# Nanobody substitutions against a Burkholderiales acyl-CoA dehydrogenase

The target is an acyl-CoA dehydrogenase from Burkholderiales, possibly a single domain of it.

Target sequence: MPHKRFTTLEQDQLEWISRFADRLRLEQPAFADENRSHEANEIARSLWEQPDWRVLDPHAAAERWIEQQAAH

Starting nanobody, numbered sequentially along the chain: QVQLVESGGGLVQAGGSLRLSCAASGRTFSIYSMAWFRQAPGKEREFVAAVKRNGIIYYADSVKGRFTISRDNAKNTVFLQMNSLKPEDTAVYYCAAFPPYDPSRRSVSSEYWGQGTQVTVSS

Backbone model:
Amino acid sequence: MPHKRFTTLEQDQLEWISRFADRLRLEQPAFADENRSHEANEIARSLWEQPDWRVLDPHAAAERWIEQQAAH
Amino acid sequence: QVQLVESGGGLVQAGGSLRLSCAASGRTFSIYSMAWFRQAPGKEREFVAAVKRNGIIYYADSVKGRFTISRDNAKNTVFLQMNSLKPEDTAVYYCAAFPPYDPSRRSVSSEYWGQGTQVTVSS
């Protein structure tokens, strides 16, 4: 059986941010705009600092964030 | 469906310890991220500790070094060992389970919550 790679908190953060941002760009055309693409990563980094969001699967978190924006 | 049943709350003096348990019924819960949250009267619910499905554990700054989260996947149970308790730890403690993302759905899957267990720390 091959050894499982260790996942560090830093690796978890990087993967979380990347997956959140990719999902947000996929679902929200405004974030696919070249001039606004960095904003998806900025949102992800801000949410990562909030443990209530960090515990979520990043794709689920992106969908929740989108849902919350639509409720306005 | 997952049901979460919390236990182990009560009244304890400052400096004391309590161990909370959260038993999950039904499915193998190793695929869920598990967390503890707490809510004091008149305050917003706040994060306490989590053990993610990938095994990463993290804590709120206010409890680091005092609280330990663990899980026993064979018993579908998550624990919160609370040491060096302070009056500001007084709250209802909630267990929560966060399902993995389901790509076949567009909407967010709901997380599961226990009903909470009261922890009261007297000075």
């Amino acid at each position: 059986m091959p050894h499982k790679r260790f996942t560090t908190l830093e690796q978890d953060q990087l993967e979380w941010i990347s997956r959140f941002a990719d999902r947000l760009r996929l679902e929200q055309p405004a974030f696919a705009d070249e001039n606004r693409s960095h904003e998806a990563n900025e949102i992800a980094r801000s949410l990562w600092e909030q443990p209530d969001w960090r515990v979520l699967d990043p794709h689920a978190a992106a969908e929740r964030w989108i849902e919350q924006q639509a409720a306005h | 469906q997952v049901q979460l049943v919390e236990s182990g709350g009560g009244l304890v003096q400052a400096g004391g310890s309590l161990r909370l348990s959260c038993a999950a019924s039904g499915r193998t819960f190793s695929i869920y991220s598990m967390a503890w949250f707490r809510q004091a009267p008149g305050k917003e619910r706040e994060f306490v500790a989590a053990v993610k499905r990938n095994g990463i554990i993290y804590y709120a700054d206010s409890v680091k070094g005092r609280f330990t989260i663990s899980r026993d996947n064979a018993k579908n149970t998550v624990f919160l060992q609370m040491n060096s308790l302070k009056p500001e730890d007084t709250a209802v403690y909630y267990c929560a389970a966060f399902p993995p993302y389901d790509p076949s759905r567009r909407s967010v899957s709901s997380e599961y919550w226990g009903q909470g267990t009261q922890v009261t720390v007297s000075s």

All structures and effects on binding reported here come from computation, not experiment.

## CDR2 and the interface salt bridges

For the I56T+E111Q variant, we would expect weaker binding than for the starting design. The binder's Ile56 rests against the target's Thr7, Thr8, Leu9 and Asp12, and its Glu111 forms a salt bridge with target Arg64. Threonine offers less nonpolar surface and glutamine has no charge, so either could contribute. The variant has no reliable modelled pose.

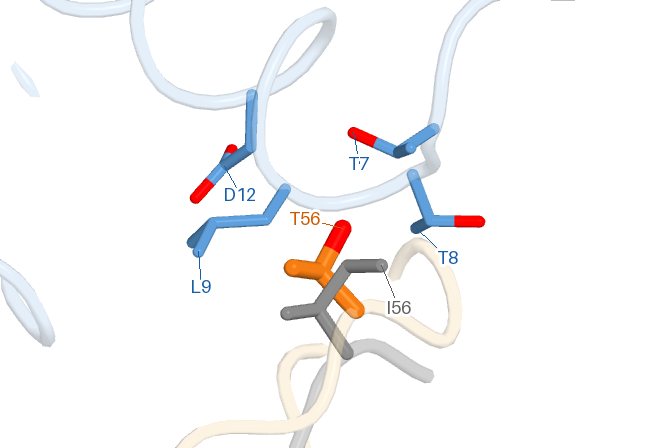
I56T beside target Thr7, Thr8, Leu9 and Asp12, with the old side chain gray, the new one orange and target residues blue. Throughout, dashed lines are the polar contacts of just the one model drawn; some don't hold up in repeat predictions, and the text doesn't count them.

Against the target, S33D+E111D is predicted to perform worse than the working design, still the starting sequence. In CDR1, Ser33 grazes target Val55, a nonpolar neighbor unlikely to welcome a charge. Aspartate at 111 keeps its charge but may be too short to reach target Arg64. With no dependable pose, both explanations are inferences.

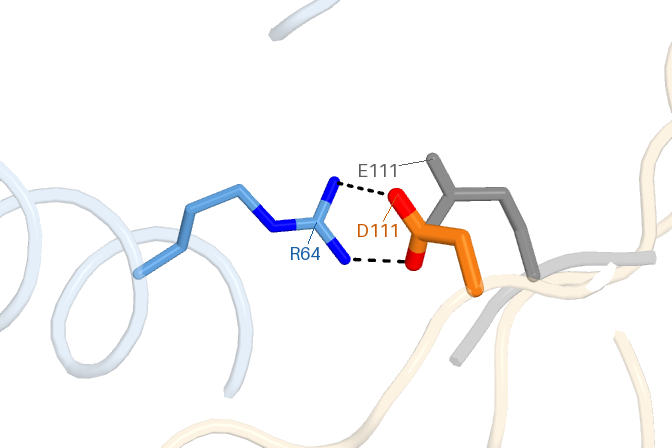
E111D shown with target Arg64.

Here A35E+R106T lowers predicted binding. The binder's Ala35 also lies at the edge of target Val55, where glutamate would add bulk and charge. In CDR3, threonine cannot reproduce the salt bridge from Arg106 to target Glu27. The model does not settle on a complex.

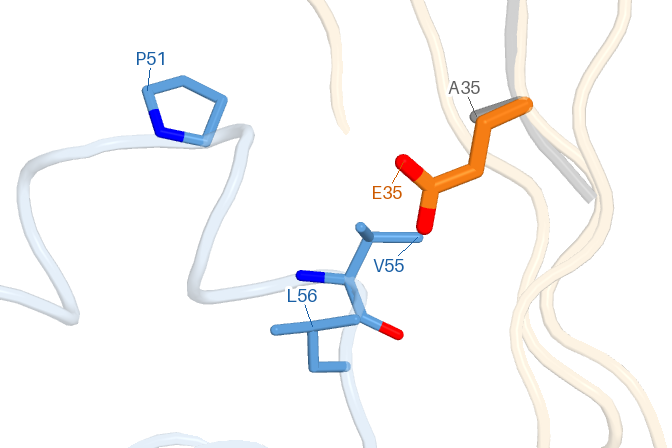
A35E, overlaid on the earlier design's pose, with target Pro51, Val55 and Leu56.

Binding of S33D+N54L is expected to be weaker than the working design's. It again puts an acid near target Val55, while leucine cannot make the hydrogen bond that binder Asn54 donates to target Asp12. Its placement is too uncertain to show which matters more.

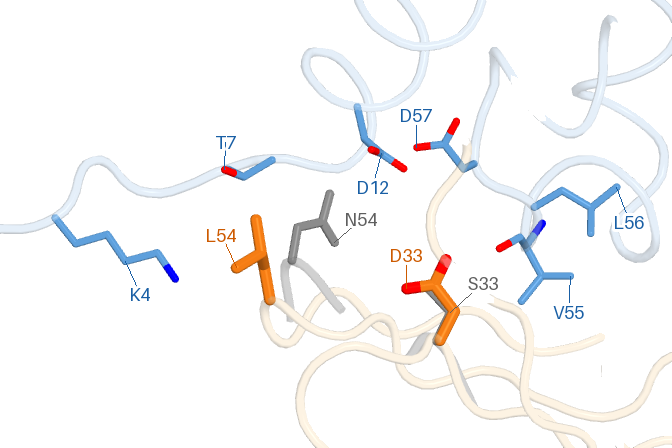
S33D+N54L, overlaid on the earlier design's pose, with target residues including Asp12 and Val55.

## The surface around target Val55

The Y58D+F98W form is predicted to perform about on a par with the working design, and is not retained. Binder Tyr58 lies against target Arg54 and Val55 and hydrogen-bonds to the Val55 backbone. Aspartate instead touches target Leu9 and pairs with Arg54, while Trp98 covers target Val55 and Leu56 as Phe98 does. Binder Lys52 shifts its packing from Asp12 to Val55, and the backbone of binder Val108 gains a hydrogen bond to Glu67. The gains and losses may roughly cancel.

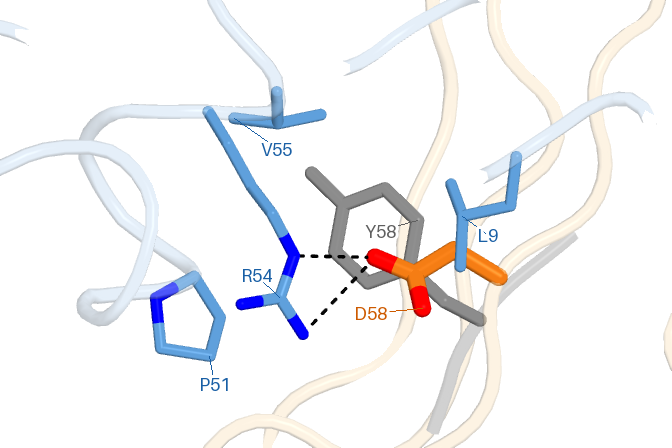
Y58D with target Leu9, Pro51, Arg54 and Val55.

K52G+F98R reduces computed binding and leaves no trustworthy pose. Binder Lys52 lies against target Asp12, forms a salt bridge with it and hydrogen-bonds to the backbone of target Arg54, all through a side chain that glycine lacks. Arginine at 98 would meanwhile put a charge on the nonpolar Val55 and Leu56 of the target.

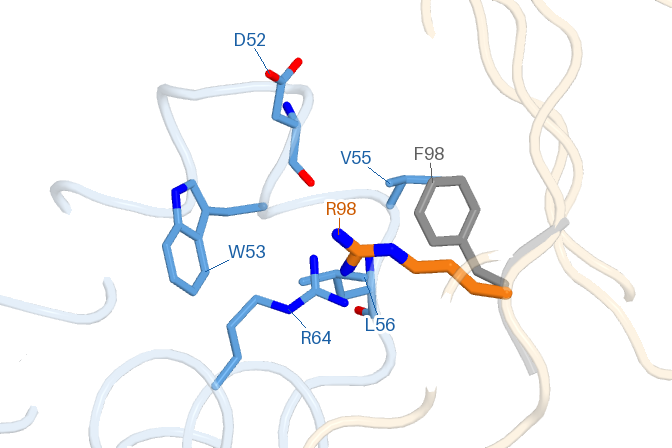
F98R, overlaid on the earlier design's pose, with target residues including Val55 and Leu56.

## CDR3 and neighboring loop positions

For P100L+V108S, we would expect much stronger binding, and it becomes the working design. Binder Pro100 has no consistent target contact, and leucine only brushes target Asp57. Binder Val108 sits against target Glu63 and Arg64, whereas serine holds no lasting contact. These contacts do not explain so large a gain. Removing a branched, nonpolar group from a charged helix face may help, as may a change in loop shape.

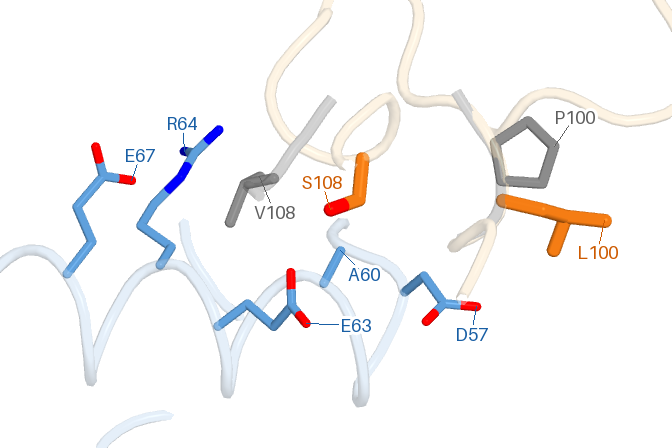
P100L+V108S with target Asp57, Ala60, Glu63, Arg64 and Glu67.

The I56S+S110G form is predicted to fare worse than the new working design. Here binder Ile56 packs only against target Asp12, as does serine, and position 110 has no stable contact with either side chain. The contacts leave the decline unexplained, though lost nonpolar bulk or a looser CDR3 is plausible.

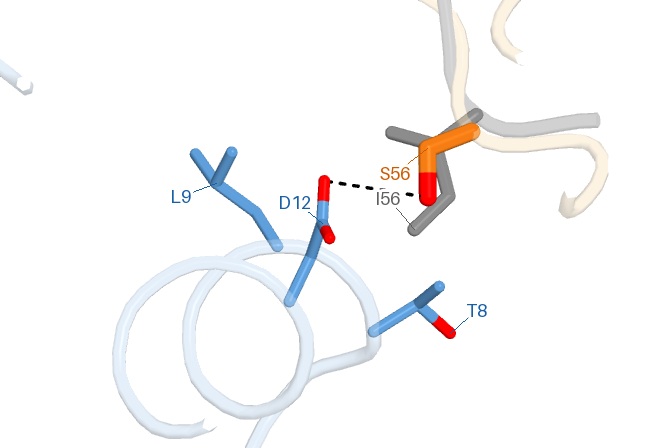
I56S with target Thr8, Leu9 and Asp12.

Here F98D+R106K lowers predicted binding sharply, and no convincing pose emerges. Binder Arg106 no longer holds a target contact in the working design, and lysine preserves its charge. The likelier cause is therefore the exchange of a ring for an acid against target Val55 and Leu56, although the pair is not separated.

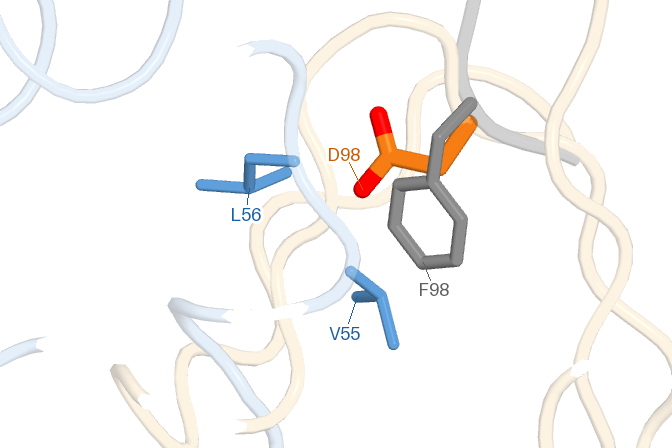
F98D, overlaid on the earlier design's pose, with target Val55 and Leu56.

For Y101A+S108L, expected binding is far weaker than the working design's. Binder Tyr101 spans target Arg23, His59, Ala60 and Glu63, hydrogen-bonding to Arg23 and Glu63. Alanine reaches only His59 and Ala60. Leu108 restores nonpolar bulk yet merely skims target Ala60. A new salt bridge from binder Arg105 to target Glu27 apparently cannot compensate.

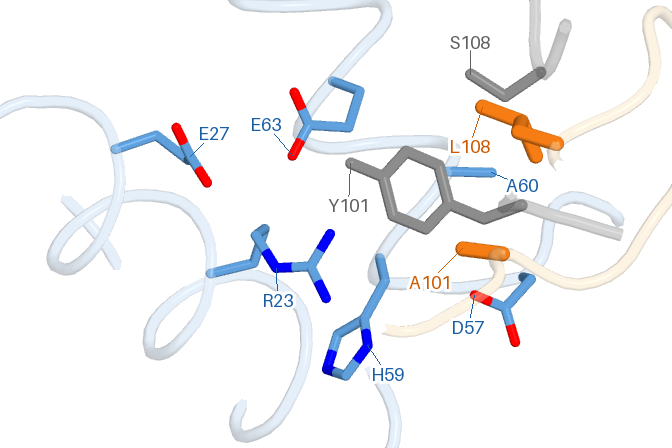
Y101A+S108L with target Arg23, Glu27, Asp57, His59, Ala60 and Glu63.

## The CDR2 face and the CDR3 backbone

Y58F is predicted to outperform the working design and is carried forward. By this stage, binder Tyr58 lies against target Leu9, Trp48 and Arg54 and hydrogen-bonds to Asp12. Without the hydroxyl, the ring settles on target Pro51, Arg54 and Val55. Binder Ile56 also gains contact with Leu9, and binder Ser108 a hydrogen bond to Glu67. The gain belongs to this one substitution, and suggests that the ring's new, largely nonpolar seat is worth more than the hydroxyl's bond.

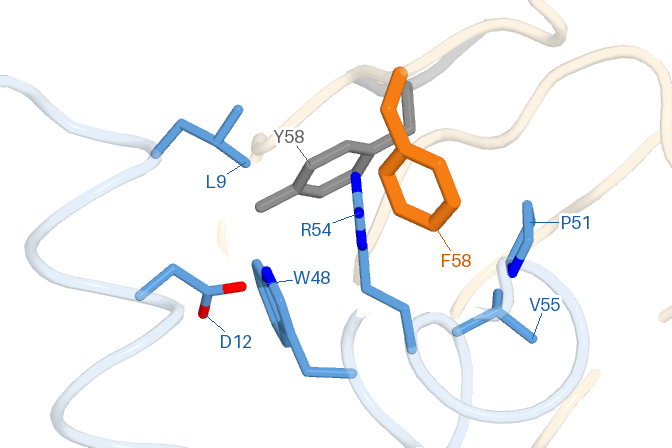
Y58F with target Leu9, Asp12, Trp48, Pro51, Arg54 and Val55.

I56T+P99L weakens modelled binding. Binder Thr56 keeps target Leu9 and Asp12 and adds a hydrogen bond to Asp12, but loses Thr8. Leucine at 99, like proline, only grazes target Asp57. Binder Lys52 gains contact with Val55, while the hydrogen bonds from binder Tyr101 to Glu63 and Ser108 to Glu67 disappear. The new polar bond does not seem to repay these losses.

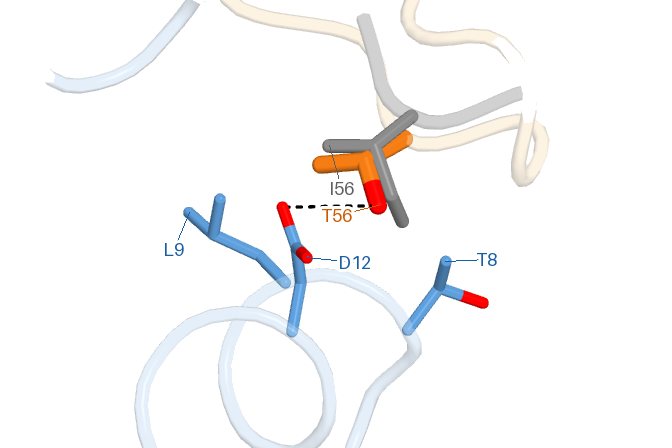
I56T with target Thr8, Leu9 and Asp12.

For L100P+S108G, we would expect stronger binding, and it replaces the working design. The restored Pro100 just brushes target Asp57, as leucine does. Binder Ser108 hydrogen-bonds to target Glu67, whereas glycine bonds through its backbone to both Arg64 and Glu67. Binder Ile56 also regains target Thr7. Having no side chain may let position 108 approach the helix more closely, though its effect is not isolated.

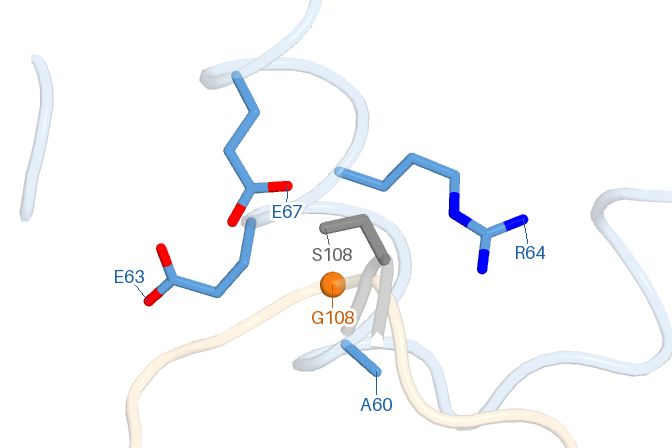
S108G with target Ala60, Glu63, Arg64 and Glu67, the old binder overlaid on the new pose.

On its own, I56T is predicted to perform far worse than the working design. Binder Ile56 covers target Thr7, Thr8, Leu9 and Asp12, but threonine retains only Leu9 and Asp12. The backbone bond from binder Gly108 to target Glu67 is also lost. The larger nonpolar side chain appears to secure this end of the interface, consistent with the earlier declines in variants carrying threonine or serine here.

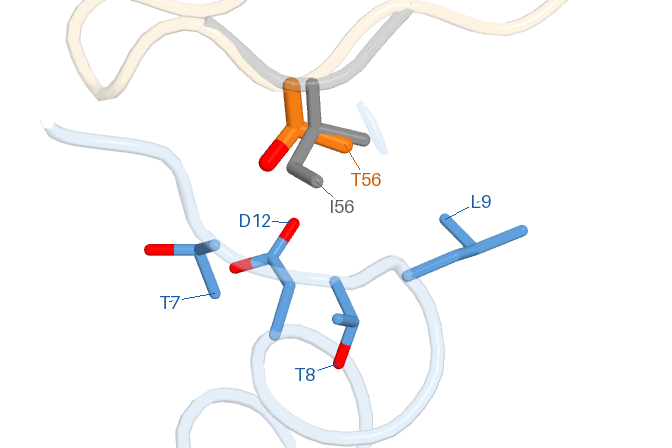
I56T with target Thr7, Thr8, Leu9 and Asp12.

Here K52E+S107L lowers computed binding greatly, with no credible pose. Glutamate reverses the charge of binder Lys52 and would probably repel target Asp12, besides giving up the hydrogen bond to the Arg54 backbone. Binder Ser107 lightly touches target Ala60, Glu63 and Glu67, where leucine could crowd a mostly acidic surface.

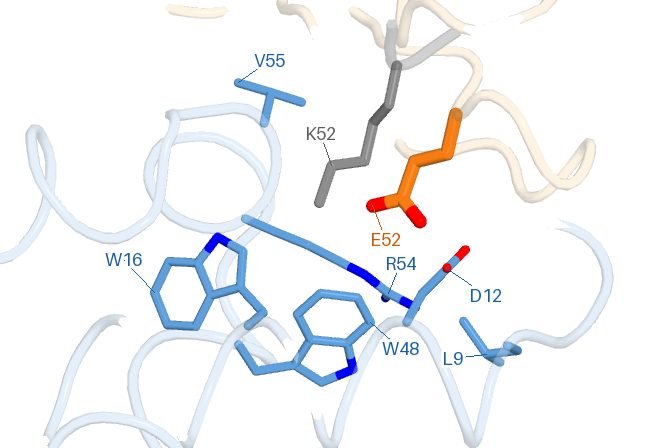
K52E with target residues including Asp12 and Arg54.

## CDR1 and the loop at target Asp57

For F29E+P100L, expected binding is stronger than the working design's, and both substitutions are kept. Binder position 29 has no persistent target contact before or after, and position 100 still only skims target Asp57. The visible change is at binder Tyr32, which now lies against target Val55, Leu56 and Asp57. The effect is probably indirect, perhaps a rearrangement of CDR1, and cannot be assigned to either substitution.

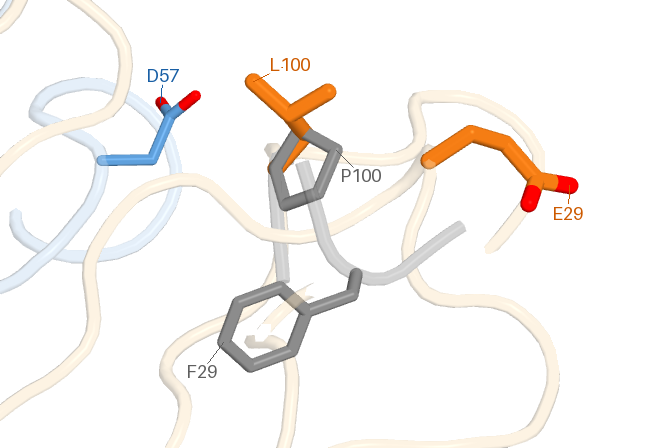
F29E+P100L with target Asp57.

The Y32F+S109D form is predicted to perform about as well as the working design, which stays unchanged. Binder Phe32 covers target Val55, Leu56, Asp57 and Pro58 just as tyrosine does, suggesting that the ring matters more than its hydroxyl. Asp109 loses the backbone hydrogen bond that binder Ser109 makes to target Arg64, with no evident net cost.

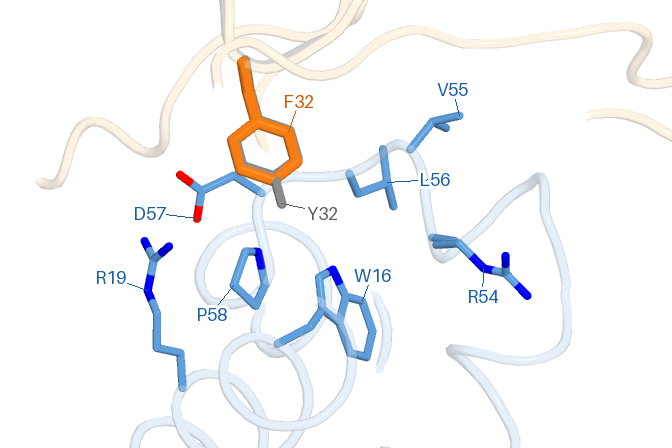
Y32F with target residues including Val55, Leu56, Asp57 and Pro58.

## What the target asks of a binder

The best design carries F29E+Y58F+P100L+V108G. It has a confidently modelled interface and is predicted to bind far better than the starting nanobody.

Final sequence: QVQLVESGGGLVQAGGSLRLSCAASGRTESIYSMAWFRQAPGKEREFVAAVKRNGIIFYADSVKGRFTISRDNAKNTVFLQMNSLKPEDTAVYYCAAFPLYDPSRRSGSSEYWGQGTQVTVSS

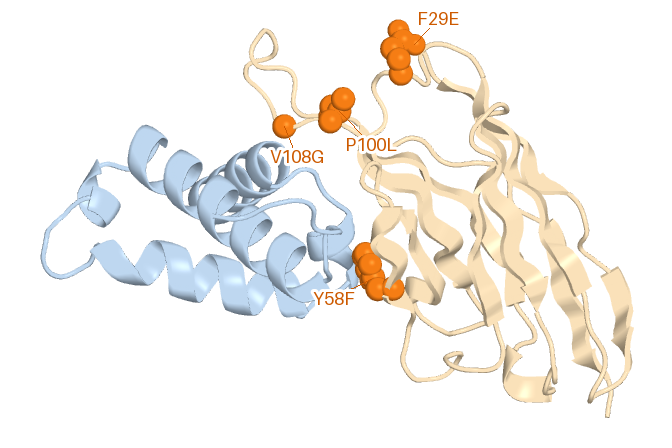
The whole final complex, with the target pale blue, the binder pale orange and side chains that differ from the start as orange spheres.

The predictions favor nonpolar cover over target Pro51, Val55 and Leu56, supplied by the binder's aromatic residues at 32, 47, 58 and 98. The clearest preferences, each from a single substitution, are phenylalanine over tyrosine at 58 and isoleucine over threonine at 56, where the side chain spans target Thr7, Thr8, Leu9 and Asp12.

Evidence from paired substitutions favors keeping a positive Lys52 and a hydrogen-bonding Asn54 opposite target Asp12. Along the target helix bearing His59 to Glu67, it favors the large ring of binder Tyr101, a small residue such as glycine at 108, and Glu111 paired with target Arg64. Binder Glu29 and Leu100 make little or no direct contact, and gains accompany both leucine and proline at 100, so neither position shows a firm requirement.

The changes to avoid, on these predictions, are a small polar residue at binder position 56 and, more tentatively, charges at 33, 35 or 98 near target Val55, loss of the positive charge at 52, and bulky nonpolar side chains at 107 or 108.